User: The target is the thiamine biosynthesis protein ThiS.

Target sequence: MEILLNGEIYKIPENYALSDLIMRLNLQEKRIAVEINEDIIPRSQYIHRCLQSGDKVEIVHAIGGGSN

Starting nanobody, numbered sequentially: EVQLVESGGGLVQPGGSLRLSCAASGFTISTYTMAWFRQAPGKEREFVAESLVSGRAFYGASVVGRFTMSRDDSKNTVYLQMNSLRAEDTAVYYCAAIRHTLEGPSTDYWGQGTLVTVSS

Modelled complex:
């Protein structure tokens, strides 16, 4: 299925939770903010939010760049 | 050098089972999403399965309920257990190691493929 990730079409498997997307992107240990369809999703809810086709997902780093 | 080597392909009858292996060398799979894809002649490559670093696995609609992917990071190997095989599962199966990021291009390594033929 396809979502919009930071404004670009992004393909994911069916049955992905937001936590799975964060894991796939290697962001699980990063300070990030996530919105889905203009709603802010708290980190405690990542495992509960099931992604759906056409979801508009915005992910931003709280601090620029990454640690290694 | 980086290598992914698939094995376990072969000829099997419909309704049968087959287990594919993909051994990695030259890198460790522990930080990669590992995936299986397949391509039948004259068709586009099709997603089959992926395994996140967490160990959670996800499947394409055409194989869900029949195929099971697993990973063994200590052996640097992933597996695809294929049950209830059908003629339409006939394809070359490819293993891939993929690192997705928001910030740059993904790193992709691909195996050479192993042929699975399901024939009545």
């Amino acid at each position: 299925m396809e979502i919009l990730l930071n404004g670009e079409i992004y393909k994911i498997p069916e049955n992905y939770a937001l936590s799975d997307l964060i894991m796939r992107l290697n962001l699980q240990e990063k300070r990030i903010a996530v919105e889905i369809n203009e709603d802010i999703i708290p980190r405690s809810q990542y495992i509960h939010r099931c992604l759906q086709s056409g979801d508009k997902v915005e992910i931003v780093h709280a601090i620029g760049g990454g640690s290694n | 050098e980086v290598q992914l080597v698939e094995s376990g392909g072969g000829l099997v009858q419909p309704g049968g089972s087959l287990r594919l292996s993909c051994a990695a060398s030259g890198f460790t799979i522990s930080t990669y999403t590992m995936a299986w894809f397949r391509q039948a002649p004259g068709k586009e490559r099709e997603f089959v399965a992926e395994s996140l670093v967490s160990g959670r696995a996800f499947y394409g609609a055409s194989v869900v309920g029949r195929f099971t992917m697993s990973r063994d990071d200590s052996k640097n190997t992933v597996y695809l257990q294929m049950n209830s095989l059908r003629a339409e599962d006939t394809a070359v199966y490819y293993c891939a190691a993929i690192r997705h990021t928001l910030e740059g291009p993904s790193t992709d390594y691909w195996g050479q493929g192993t042929l699975v033929t399901v024939s009545s």

Reply: All structures and binding effects here are computational predictions that experiments would have to confirm.

User: In the first round, would V53I+F58S make the binder hold the target more firmly?

Reply: No, far less firmly, by prediction, so the starting design remains the reference. In its CDR2 loop, V53 rests on the target's M23, while F58 covers the target's P13, Y16 and D20. The variant has no reliable docked position. Replacing a broad ring with a small polar serine is a plausible cause, but the two edits cannot be separated.

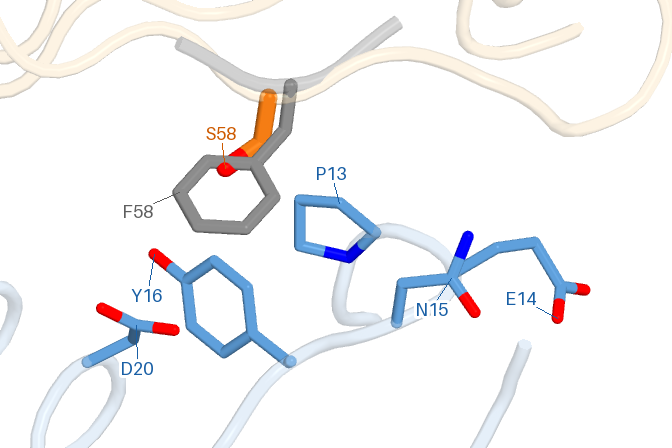
F58S near the target's P13, Y16 and D20, with the old side chain gray, the new one orange and target residues blue. In every panel, a dashed line is a polar contact in that particular model; the text goes by what most predictions agree on, which may be fewer bonds.

User: Gain, loss or no change from T101V?

Reply: A predicted gain, and this becomes the reference. Both side chains at this CDR3 position only graze the target's L25, though swapping a hydroxyl for a methyl may suit that greasy neighbor. The binder's H100 also gains a backbone hydrogen bond to the target's N26, while giving up hydrogen bonds to Y10 and R24.

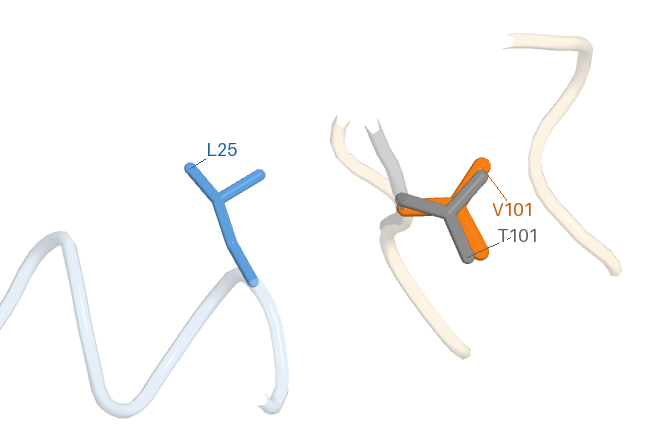
T101V beside the target's L25.

User: Does T31L+F58A weaken binding?

Reply: Yes, severely, according to the model, which cannot place the variant with confidence. The reference's T31, in CDR1, only brushes the target's N26, whereas F58 lies against the target's P13, N15, Y16 and D20. Alanine could cover little of that surface, although T31L may share the blame.

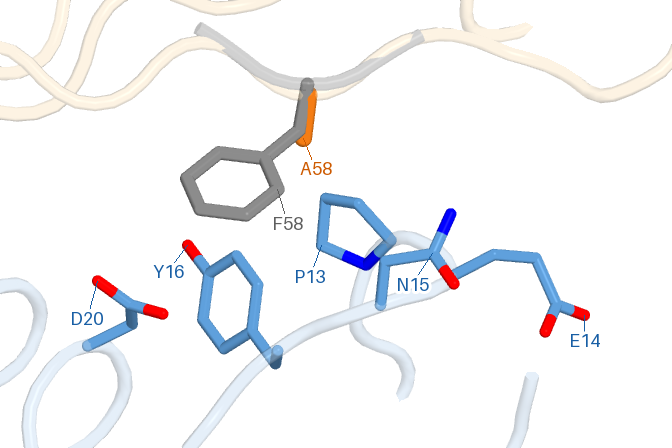
F58A overlaid on the earlier design's pose, near the target's P13, N15, Y16 and D20.

User: Is L52G an upgrade over the reference?

Reply: No, it's a large predicted downgrade. L52, in CDR2, nestles among the target's Y16, D20, M23 and R24, and glycine keeps no lasting contact. CDR3 changes too: H100 trades the target's R24 and N26 for Y10, and L102 leaves the target's L5. The leucine seems to anchor the interface.

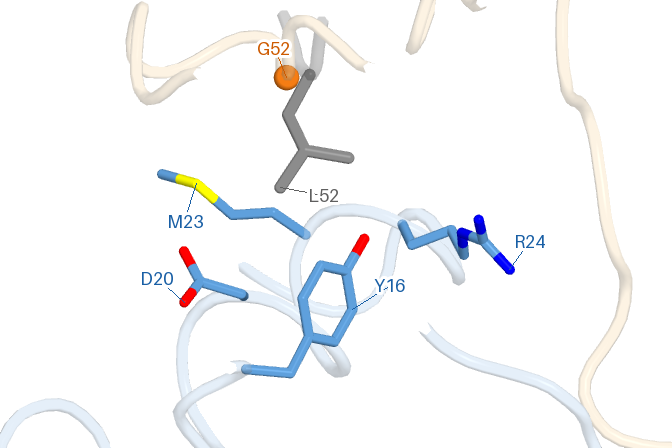
L52G among the target's Y16, D20, M23 and R24.

User: Is the effect of V101I on affinity positive, negative or null?

Reply: Strongly negative, in the prediction. Valine just reaches the target's L25, yet one added carbon leaves no trustworthy pose. So light a contact does not explain this; perhaps the loop cannot accommodate the extra bulk.

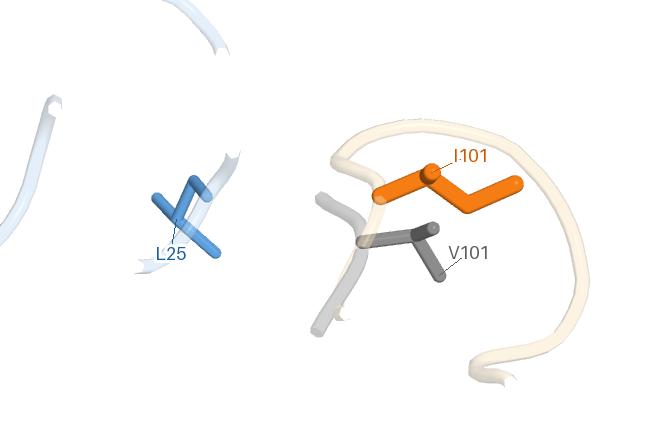
V101I beside the target's L25.

User: Would T33D+L52I make a stronger or a weaker candidate?

Reply: Much weaker, the model suggests, with no dependable binding arrangement. T33, in CDR1, skims the target's R24, so an aspartate might in principle pair with that positive charge. But isoleucine also reshapes the side chain lying against the target's Y16, D20, M23 and R24, and either edit could be responsible.

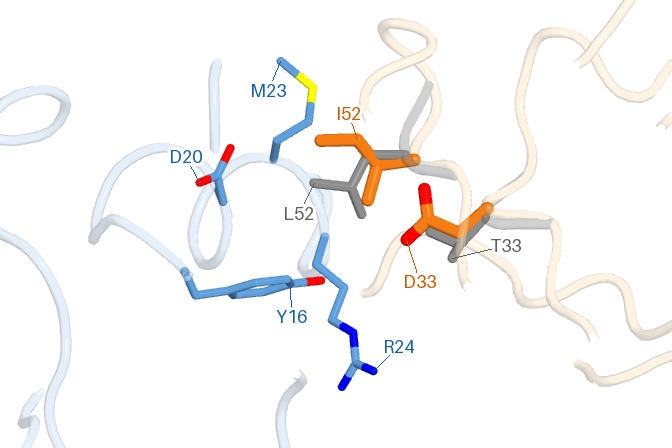
T33D+L52I overlaid on the earlier design's pose, near the target's Y16, D20, M23 and R24.

User: Would the binder grip more firmly with L52M+S54N?

Reply: No, its predicted grip is far looser. M52 reaches the same target residues as leucine, and N54 meets the target's M23 as serine does. Elsewhere, the binder's E50, V53 and H100 lose packing against the target's P13, M23 and R24 respectively, while T33 and I98 pick up R24 and framework residue E44 forms a salt bridge with the target's K11. These exchanges give no clear explanation for the drop.

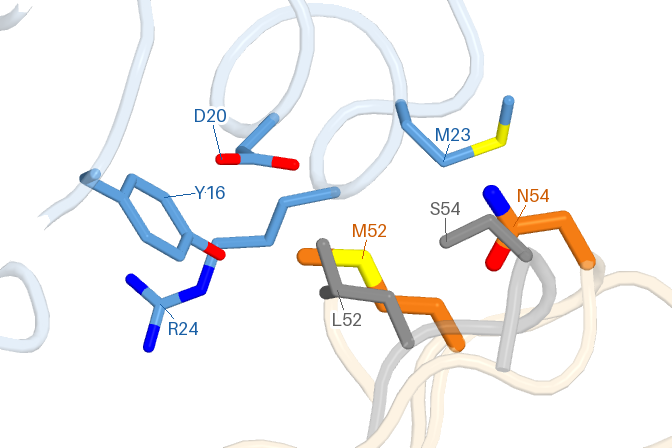
L52M+S54N near the target's Y16, D20, M23 and R24.

User: Is E50A+V101I a gain, a loss or no change?

Reply: A large computed loss, without a credible pose. E50, in CDR2, touches the target's P13 and Y16, hydrogen-bonds to Y16 and forms a salt bridge with R24. Alanine can make neither polar link. However, V101I is already very damaging alone, so this round cannot tell us what E50 is worth.

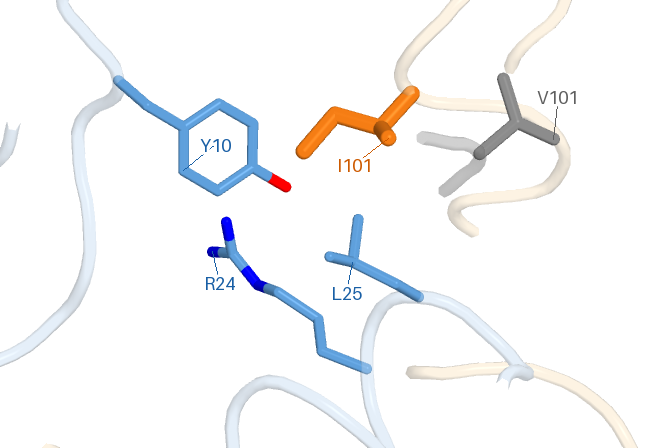
V101I overlaid on the earlier design's pose, near the target's Y10, R24 and L25.

User: Does S54N+H100Y weaken binding?

Reply: No, it is predicted to strengthen it, and both edits join T101V in the reference. N54 stays on the target's M23. Y100, like histidine, lies against the target's R24 and bonds through its backbone to N26, while the binder's E50 loses contact with the target's P13. A larger ring may cover arginine better, but the contacts hardly change and neither edit can claim the credit alone.

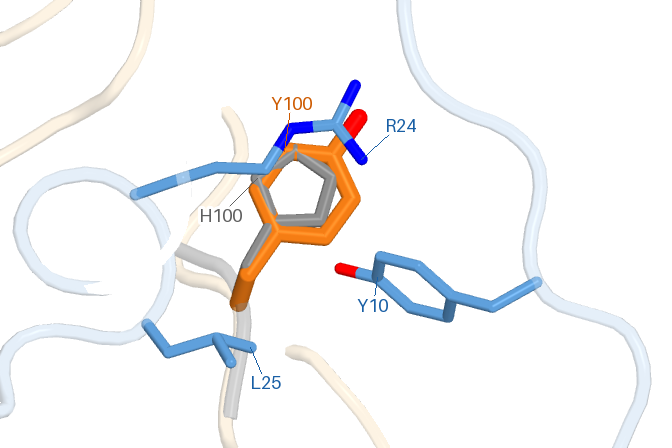
H100Y near the target's Y10, R24 and L25.

User: Does Y100Q count as an upgrade?

Reply: No, it's a steep downgrade in the model. Glutamine hydrogen-bonds to the target's Y10 and R24 and leans on Y10, but gives up tyrosine's packing on R24 and the backbone bond to N26. The binder's E50 gains packing on the target's P13 and Y16, while L102 loses L5. A ring against R24 appears to be worth more than these new contacts.

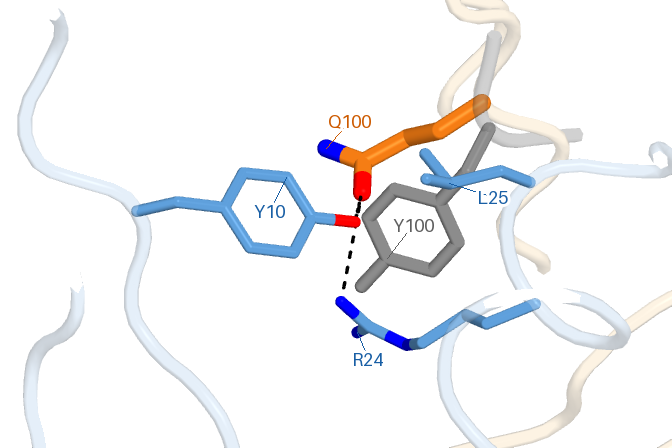
Y100Q near the target's Y10, R24 and L25.

User: Is the effect of L52Y+F58M positive, negative or null?

Reply: Negative for predicted affinity. Y52 hydrogen-bonds to the target's Y16 and keeps M23 and R24, but no longer packs against Y16 or D20. M58 keeps the target's Y16 and D20 but misses P13 and N15. The binder's T31 and T33 gain hydrogen bonds to the target's N26 and R24, while V53, Y100 and L102 each lose a contact. Lost packing probably outweighs the added bonds.

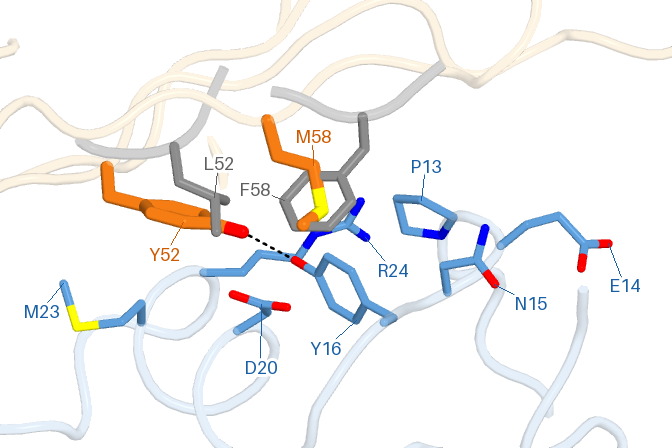
L52Y+F58M near the target's P13, N15, Y16, D20, M23 and R24.

User: Would the R99Y variant be a stronger or a weaker candidate?

Reply: Stronger, by prediction, and it becomes the reference. Arginine at this CDR3 position scarcely reaches the target's N26, whereas tyrosine settles against it. The neighboring Y100 also gains contact with the target's L25. A flat ring likely offers N26 a steadier surface than a flexible, charged chain does.

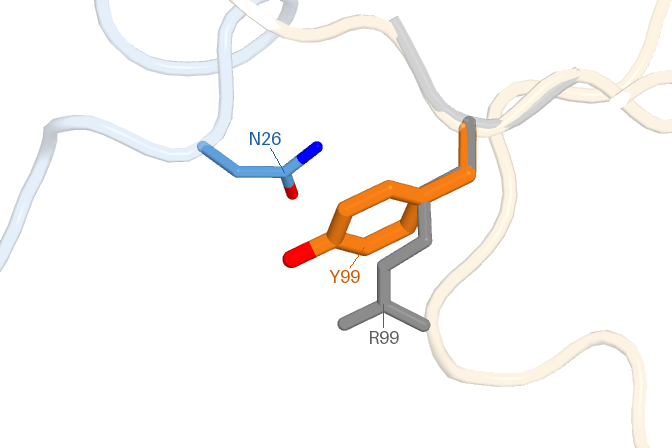
R99Y beside the target's N26.

User: With R56K, would the binder hold on more firmly?

Reply: No, the model has it holding about as firmly as before, so the reference keeps R56. Lysine preserves this CDR2 position's salt bridge with the target's D20 and adds some packing there. Either positive side chain seems to serve.

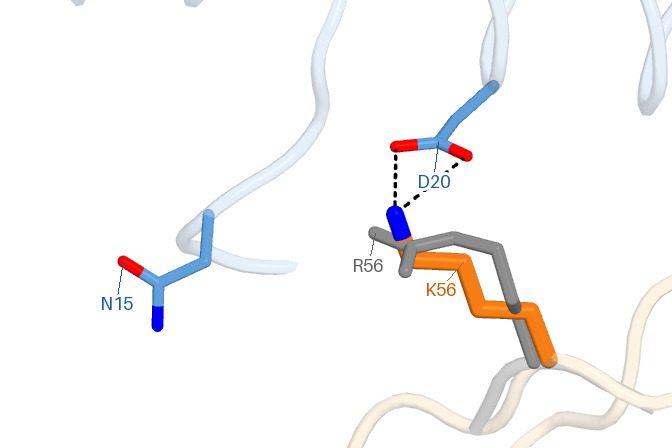
R56K near the target's N15 and D20.

User: Gain, loss or no change from R56Y+L102K?

Reply: A heavy predicted loss, with no convincing docked structure. Tyrosine cannot replace R56's salt bridge to the target's D20. Lysine brings a charge to the CDR3 position where L102 meets the target's hydrophobic L5, L27 and I59. Both are chemically poor matches, and their shares are unknown.

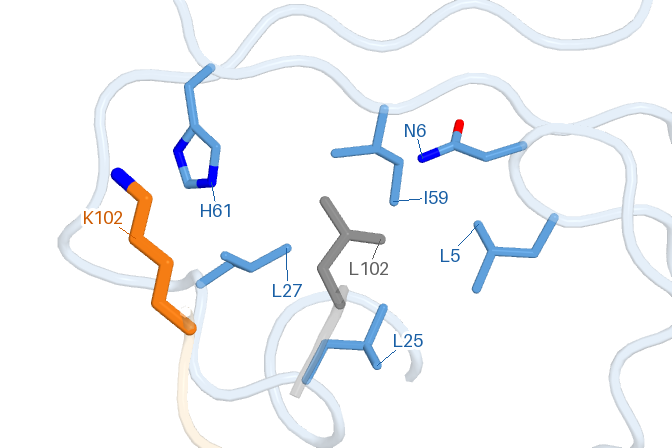
L102K overlaid on the earlier design's pose, near the target's L5, L27 and I59.

User: Does N54H weaken binding?

Reply: Yes, it is expected to, and by a lot. Histidine still touches the target's M23, but the binder's V53, F58 and Y99 lose the target's M23, N15 and N26 respectively. New hydrogen bonds from the binder's T31 and T33 to the target's N26 and R24 do not compensate. The bulkier ring may nudge the binder out of its better fit.

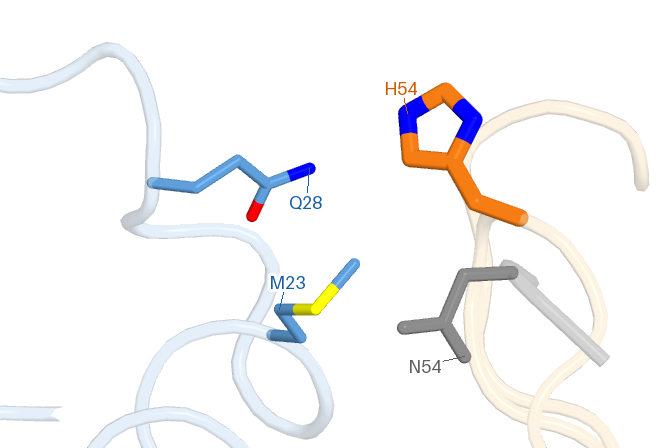
N54H near the target's M23 and Q28.

User: Is F58L an upgrade on the reference?

Reply: No, it's a predicted downgrade. Leucine keeps the target's P13 and Y16 but falls short of N15 and D20. The binder's R56 picks up contacts with those two, while Y100 loses a hydrogen bond that it makes to the target's R24 in the reference. This single edit suggests that the patch needs the ring's breadth as well as its hydrophobicity.

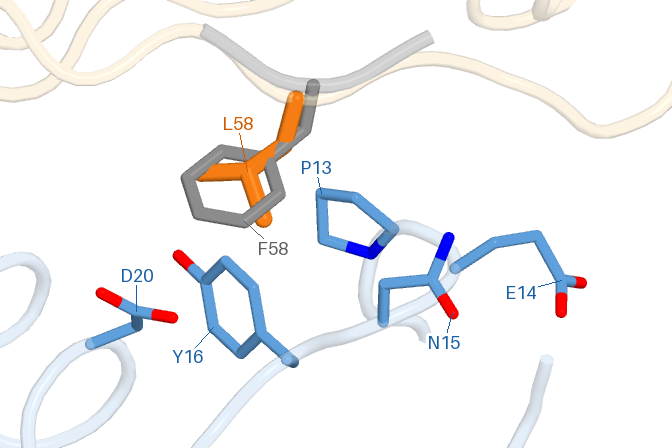
F58L near the target's P13, N15, Y16 and D20.

User: Is L52I positive, negative or null for affinity?

Reply: Negative, as computed. Isoleucine retains the target's D20 and M23 but loses Y16 and R24. The binder's R56 adds packing on D20, and Y100 again loses its hydrogen bond to R24. The two side chains are the same size, so branching closer to the backbone probably fits this site less well.

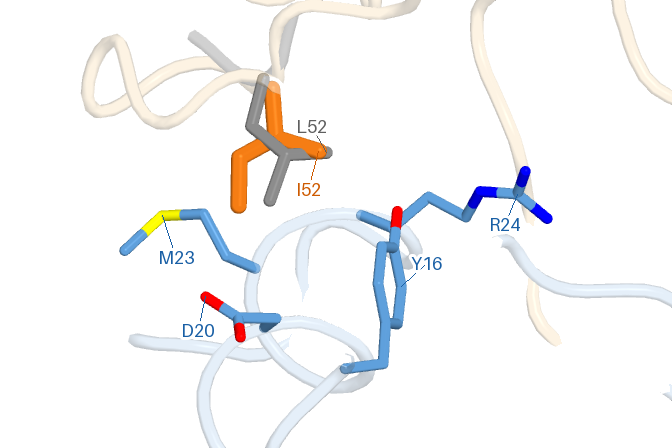
L52I among the target's Y16, D20, M23 and R24.

User: Which design comes out best overall?

Reply: The one carrying S54N+R99Y+H100Y+T101V. It is predicted to bind far better than the start, with moderate confidence in the modelled interface.

Final sequence: EVQLVESGGGLVQPGGSLRLSCAASGFTISTYTMAWFRQAPGKEREFVAESLVNGRAFYGASVVGRFTMSRDDSKNTVYLQMNSLRAEDTAVYYCAAIYYVLEGPSTDYWGQGTLVTVSS

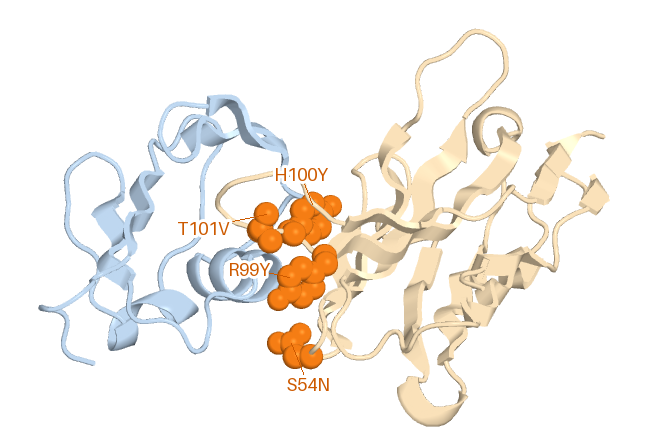
The whole final complex, with the target pale blue, the binder pale orange and side chains that differ from the start as orange spheres.

User: What does this target want from a binder?

Reply: The predictions favor close-fitting CDR2 side chains around the target's helix: leucine at binder position 52 among Y16, D20, M23 and R24, and phenylalanine at 58 across P13 to D20. Arginine or lysine at 56 pairs with the target's D20. The binder's V53 and N54 rest on M23, framework F47 meets P13, and E50 links Y16 and R24, though of these only position 54 is tested alone.

In CDR3, they favor tyrosines at 99 and 100 against the target's R24, L25 and N26, and a compact valine at 101. L102 supplies a hydrophobic partner for the target's L5, L27 and I59, but is likewise never changed by itself.

They argue against shrinking or reshaping the binder's L52 and F58, against histidine at 54 or isoleucine at 101, and against trading ring packing for extra hydrogen bonds.